Minibinder mutations against a syntaxin-8-like protein

The binder covered a helical surface on a syntaxin-8-like protein from Neognathae, where small and nonpolar side chains lay among glutamines and charged residues. It was a 77-residue minibinder that faced this surface with its first and third helices and a loop. Nothing here was measured: all structures and outcomes were computed predictions.

Target sequence: PPLVRRLSLYDASCQIAQEIAEKIQERNRYQRNGESSAKLNVVIRSSLQNLREKIDQLKDLLLRAVSTHQVTQLEGDRRQNLVDDLLTRQKQLQASYKNEGPEPDMI

Starting binder sequence: SRRELRRLAERARNLASFEGLFEPGDPARDEFVRLIREAEEALRRGSPAEIAAIIRRLRRAMEAAYPRLFRVLERRQ

Predicted starting complex, target first:
Amino acid sequence: PPLVRRLSLYDASCQIAQEIAEKIQERNRYQRNGESSAKLNVVIRSSLQNLREKIDQLKDLLLRAVSTHQVTQLEGDRRQNLVDDLLTRQKQLQASYKNEGPEPDMI
Amino acid sequence: SRRELRRLAERARNLASFEGLFEPGDPARDEFVRLIREAEEALRRGSPAEIAAIIRRLRRAMEAAYPRLFRVLERRQ
């Protein structure tokens, strides 16, 4: 059923977000130790894109459910809050990833 | 299901190992560790009802902990 699939997609998105945070912390440890993080950076970027795609899918599913009156207003608002929270997490993860220390500061 | 709890408990252990997520003695850490221990016991000897209840509690605890991840990453510790 569509409802079960939406819960599964939300759960998968949450798991991906946690994994990205873990990988970013690992990347930061490698960099502090003077170790290469090149392989990890590839995985982090791929995971960030995967998370964005899943969030877009959740947005589409919610829009369809609302427009076809498949959910109550209260449930629609609840799901919108969940999707907004995921998007906020994705943006925070993206920002955390970018803080890896780009080329030397041009002070 | 038991498989679901196993995956969730692994995710929770990884989260508890996230450096700096909880300060020592933080009641939230104690609660989180207690839930992981309960999940491990339920995996060994739990009824389906016990497993379902632990899954709900652990999900809620993990959701409450997610914002802490970003505070840690911002501090770069």

In the starting model, the binder's first helix lay along target Gln15 and Gln18, and its loop met Ala21, Glu22 and Gln25. Its third helix reached across to target Arg89, Gln92 and Leu93, with salt bridges to Asp11 and Arg89. All mutations were in the binder. Each mutant was made from, and compared with, the baseline, meaning the best design up to that point.

Mutant 1. For L69V, the predicted result was a large loss of binding relative to the baseline. Leu69, in the binder's third helix, had rested against target Ala21, and with valine the binder could not be placed reliably. Alanine offers little side chain to meet, so the shorter, beta-branched valine may have failed to reach it.

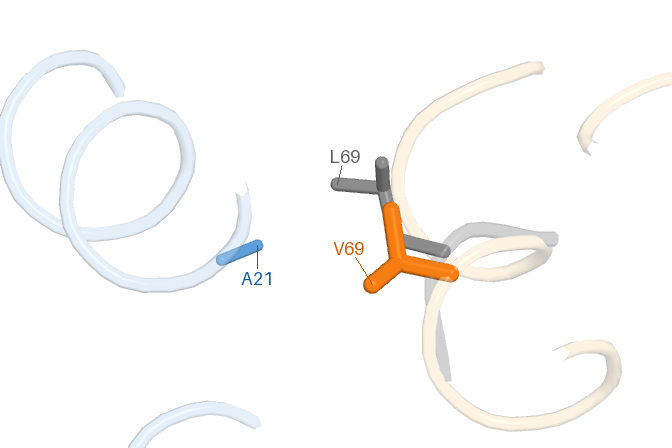
L69V beside target Ala21, overlaid on the earlier pose, with the old side chain gray, the new one orange and target residues blue. Here and below, any dashes link polar atoms that lie close in one sampled model; the text counts only contacts that most of the models share.

Mutant 2. N14R/R76Q helped predicted binding. In the binder's first helix, Asn14 had only grazed target Gln18 and Glu22, whereas Arg14 lay against Glu22 and formed salt bridges with target Glu19 and Glu22. Position 76, near the binder's end, made only faint contact before and after. A long positive side chain meeting an acidic patch was the likelier cause, although neither mutation was tried alone. This mutant became the baseline.

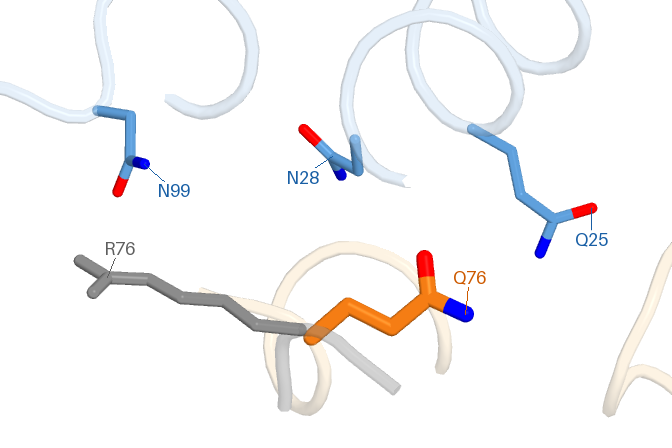
R76Q with target Gln25, Asn28 and Asn99.

Mutant 3. S17N/Y66M/P67N produced tighter modelled binding than the baseline. In the binder's third helix, Tyr66 had touched target Cys14, Gln18 and Arg89, while Met66 kept only the packing against Gln18. Asn67 added a hydrogen bond to target Arg89, where proline had made no lasting contact. Binder residue 17 stayed clear of the target, and binder Leu73 lost its packing. The new bond, or removing proline from a helix, may have outweighed the lost contacts, but the effects could not be separated. All three mutations were carried forward.

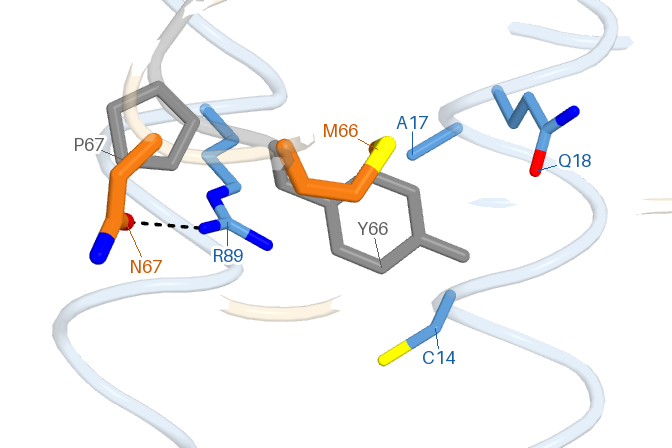
Y66M and P67N with target Cys14, Ala17, Gln18 and Arg89.

Mutant 4. E19D/L69F was likely a far poorer binder than the baseline. In the binder's loop, Asp19 kept the backbone hydrogen bond to target Gln25 and gained a salt bridge with Arg32, while Phe69 still sat against target Ala21. These contacts did not explain the loss. Together with L69V, the result suggested that position 69 needed leucine's particular shape, though E19D could also have contributed.

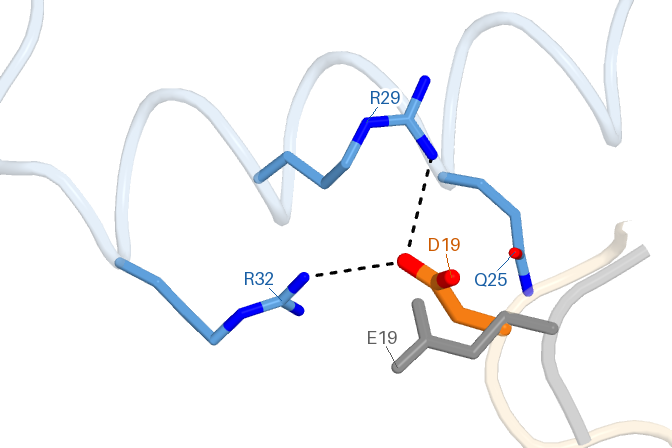
E19D with target Gln25, Arg29 and Arg32.

Mutant 5. R14H/L15M/M66S greatly weakened predicted binding. Binder His14 lost the salt bridge to target Glu22, Met15 moved against that glutamate, and Ser66 still touched target Gln18. The whole binder shifted: its Arg11 left target Gln15 and Gln18 for Glu19 and Glu22, and its Phe18 came off Ala21. Histidine, short and mostly neutral, was probably a poor substitute beside the acidic patch, but any of the mutations could have caused the shift.

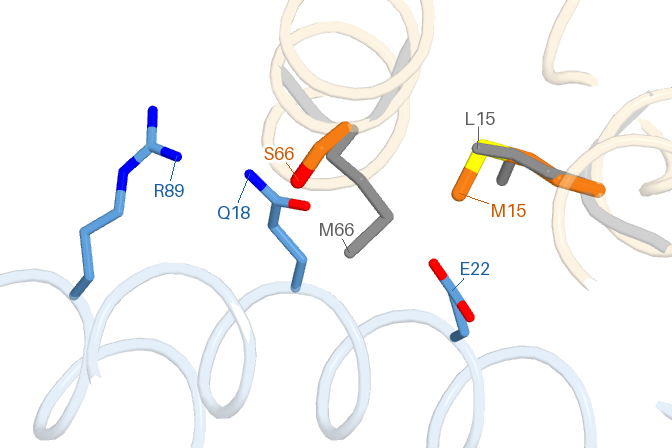
M66S and L15M with target Gln18, Glu22 and Arg89, the old binder overlaid on the new pose.

Mutant 6. With R11N/R14N/Q76K, the models showed looser binding. Binder Asn11 kept a backbone hydrogen bond to target Gln18 but lost the arginine's other contacts with Gln15 and Gln18. Asn14 gave up the salt bridge to target Glu22, Lys76 had no stable partner, and binder Leu69 slipped off Ala21. The loss again fitted a need for positive charge at position 14, without isolating it.

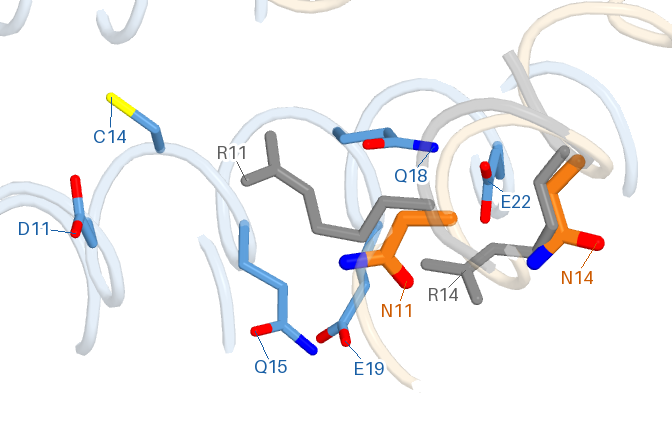
R11N and R14N with target Asp11, Cys14, Gln15, Gln18, Glu19 and Glu22.

Mutant 7. For E10H, the predicted result was rough parity with the baseline. Neither glutamate nor histidine at this site in the binder's first helix made lasting contact with the target, which probably explained the indifference. The baseline kept Glu10.

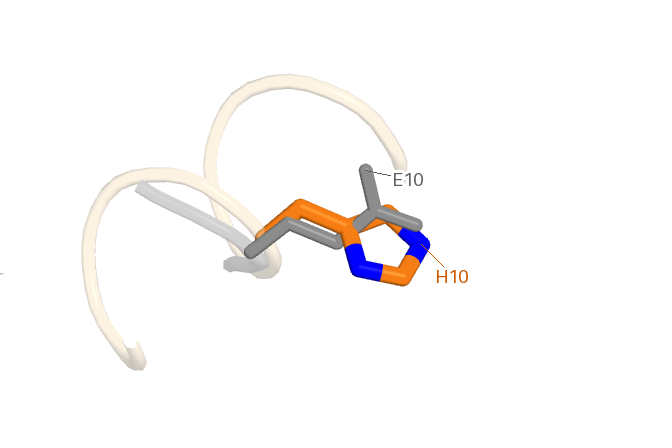
E10H, with no target residue near enough to be drawn.

Mutant 8. R11Q/F18Y/F70W made little difference to predicted binding. Binder Gln11 still lay against target Gln15, and Tyr18 covered target Ala21, Glu22 and Gln25 as phenylalanine had. Trp70 stayed against target Arg89 and Leu93, reached Ala17 and made a backbone hydrogen bond with Gln92, while binder Asn67 lost its bond to Arg89. Both aromatic sites apparently accepted another flat ring. The mutations were not kept.

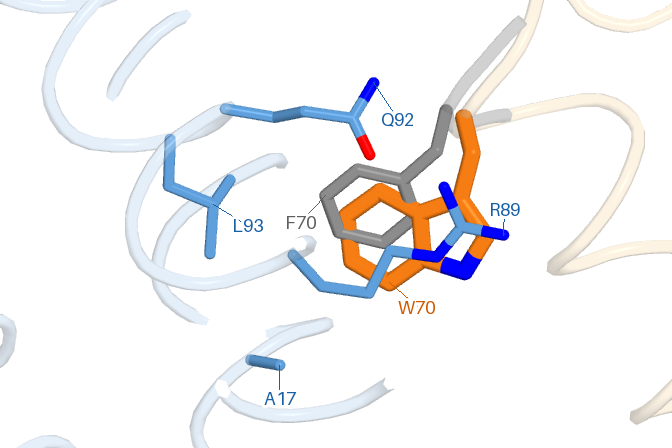
F70W with target Ala17, Arg89, Gln92 and Leu93.

Mutant 9. R11G produced modelled binding about equivalent to the baseline's. Binder Gly11 lost the packing on target Gln15 but kept the backbone hydrogen bond to Gln18, and binder Phe70 gained one with Gln92. Since glycine has no side chain, the arginine's contacts seemed dispensable in this background. Arg11 nevertheless stayed, as nothing was gained.

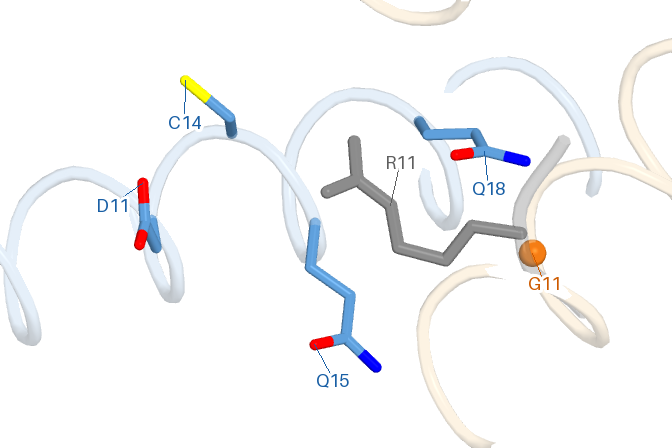
R11G with target Asp11, Cys14, Gln15 and Gln18.

Mutant 10. R14N/M66Y/F70V was likely a poorer binder than the baseline. Binder Asn14 lost hold of target Glu22, and Val70 merely brushed Gln92, where phenylalanine had covered Arg89, Gln92 and Leu93. Tyr66 spread over target Ala17, Gln18, Ala21 and Arg89, but the binder shifted and its Phe18 left Ala21. The tyrosine's broader contact apparently could not offset losing both a salt bridge and a large nonpolar side chain.

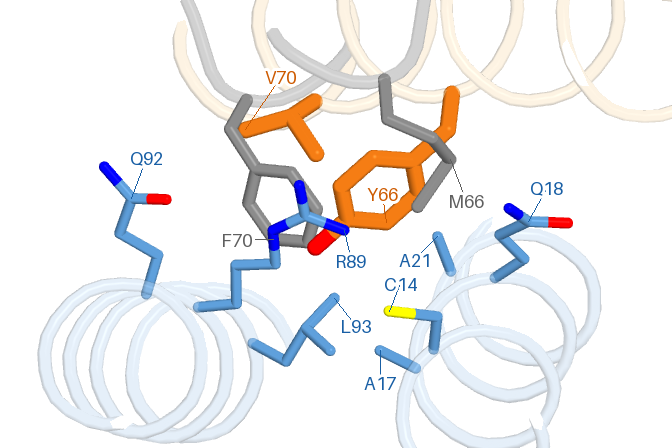
M66Y and F70V with target Cys14, Ala17, Gln18, Ala21, Arg89, Gln92 and Leu93.

Mutant 11. E19S/L73Q weakened predicted binding. Binder Ser19 preserved the backbone hydrogen bond to target Gln25. In the third helix, Gln73 lost the leucine's light touch on target Leu93 and Ser96, and binder Leu69 came away from Ala21. A polar residue may have loosened this nonpolar cluster, or the loop may have missed its negative charge near the target's arginines.

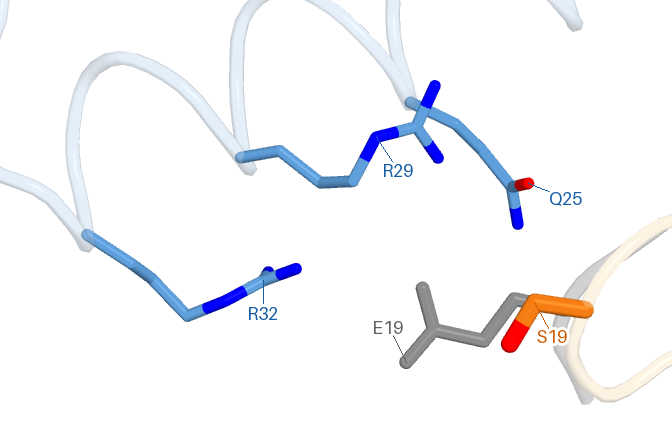
E19S with target Gln25, Arg29 and Arg32.

Mutant 12. With R14L/F18L/E74H, the models pointed to far looser binding. No dependable complex emerged, so new contacts could not be read. The mutations removed the binder's charge facing target Glu22 and its ring over Ala21, Glu22 and Gln25. Those seemed likelier causes than losing binder Glu74, which had only skimmed target Gln92.

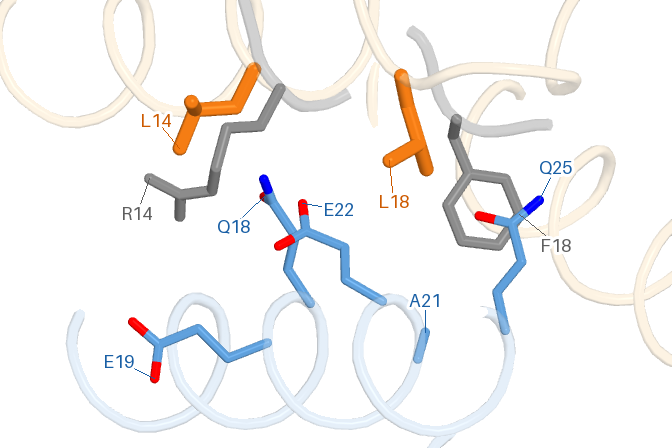
F18L and R14L with target Gln18, Glu19, Ala21, Glu22 and Gln25.

Mutant 13. For M62I, the predicted result was a gain over the baseline. Met62, in the binder's third helix, had scarcely reached target Gln18, and Ile62 made no persistent contact, so direct contacts did not explain the gain. Isoleucine may have altered packing within the binder and thereby the seating of its helices. This mutant became the baseline.

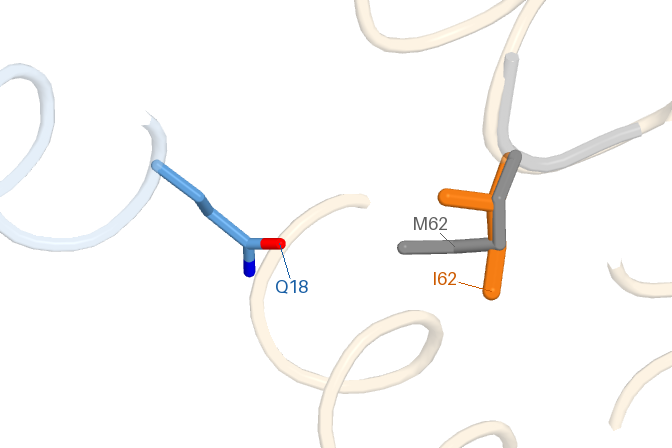
M62I with target Gln18.

Mutant 14. R11T/L15M hurt predicted binding. Binder Thr11 retained the backbone hydrogen bond to target Gln18 but lost the packing on Cys14 and Gln15, while Met15 lay against Gln18 as leucine had. New packing by binder Met66 and Leu73 did not rescue it. Since glycine had been tolerated at position 11, lost arginine contacts were a doubtful explanation. The methionine, or threonine's poor fit in a helix, may have mattered more.

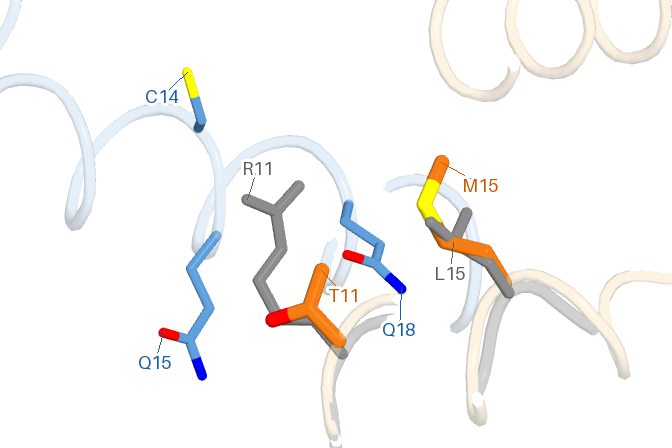
R11T and L15M with target Cys14, Gln15 and Gln18.

Mutant 15. R11S/F18R/M66H produced far looser modelled binding, and the binder had no trustworthy placement. Its Phe18 had covered target Ala21, Glu22 and Gln25, its Met66 had packed against Gln18, and its Arg11 had touched Cys14, Gln15 and Gln18. Putting polar side chains in place of the nonpolar pair plausibly disrupted the center of the interface, although no single mutation could be blamed.

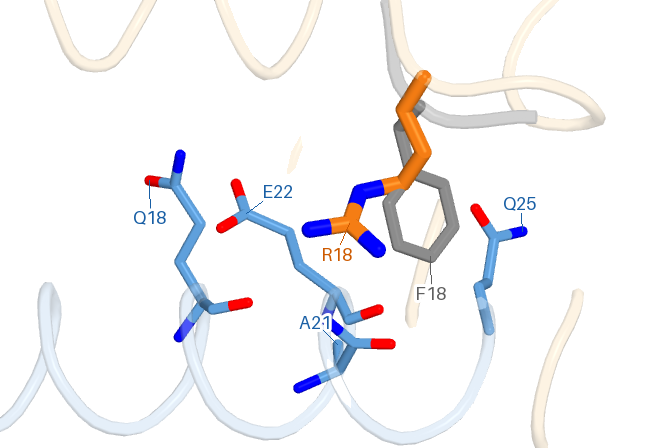
F18R with target Gln18, Ala21, Glu22 and Gln25, overlaid on the earlier pose.

Mutant 16. R11N/E19Q was likely a poorer binder than the baseline. Both binder residues kept their backbone hydrogen bonds, to target Gln18 and Gln25 respectively. Asn11 lost the arginine's side-chain contacts, and neutral Gln19 lost the salt bridges that Glu19 made with target Arg29 and Arg32 in this baseline. Given the earlier tolerance at position 11, the missing negative charge was the likelier cause.

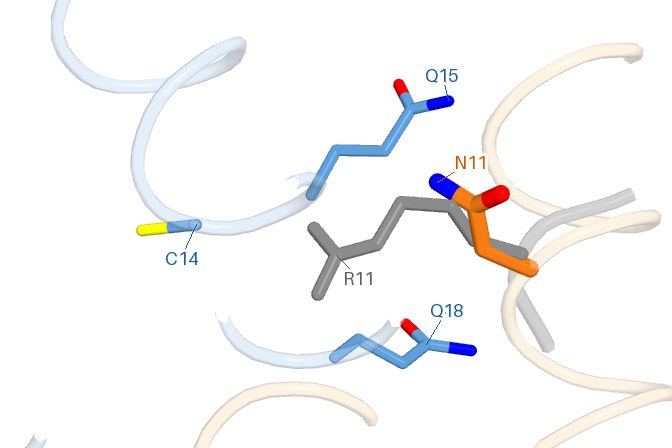
R11N with target Cys14, Gln15 and Gln18.

Mutant 17. L15Y weakened predicted binding. Tyr15, in the binder's first helix, still rested on target Gln18, but binder Met66 moved from Gln18 to Cys14 and Arg89. Salt bridges from binder Arg59 to target Asp11 and from binder Glu63 to target Arg89 disappeared. The ring probably fitted less well than leucine and disturbed the third helix.

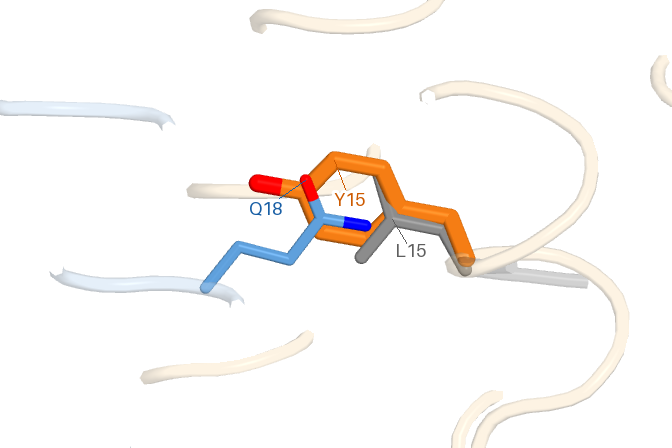
L15Y with target Gln18.

The best design was mutant 13, which carried N14R/S17N/M62I/Y66M/P67N/R76Q. It was predicted to bind far better than the starting design, and its interface was modelled with confidence.

Final binder sequence: SRRELRRLAERARRLANFEGLFEPGDPARDEFVRLIREAEEALRRGSPAEIAAIIRRLRRAIEAAMNRLFRVLERQQ

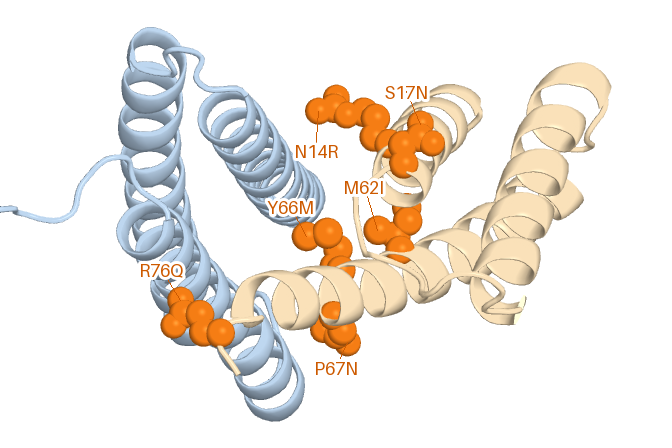
The final complex, with the target pale blue, the binder pale orange and side chains that differ from the start as orange spheres.

Overall, the predictions favored a nonpolar center with complementary charges around it. At the center, they favored binder Leu69 against target Ala21 and Leu15 and Met66 against target Gln18. Aromatic rings suited binder position 18, over target Ala21, Glu22 and Gln25, and position 70, over Arg89, Gln92 and Leu93. Behind these contacts, isoleucine was preferred to methionine at binder position 62.

Around the center, the favored binder set Arg14 against target Glu22, Glu19 against Arg29 and Arg32, Arg7 and Arg59 against Asp11, and Glu63 and Asn67 against Arg89. Binder position 10 accepted histidine, and position 11 accepted glycine or glutamine, although mutants with asparagine, threonine or serine there fared worse.

The clearest things to avoid, each tested alone, were valine at binder position 69 and tyrosine at 15. On the weaker evidence of combined mutations, the predictions also disfavored removing the charge at 14 or 19, losing the ring at 18 or 70, and placing polar residues at 66 or 73.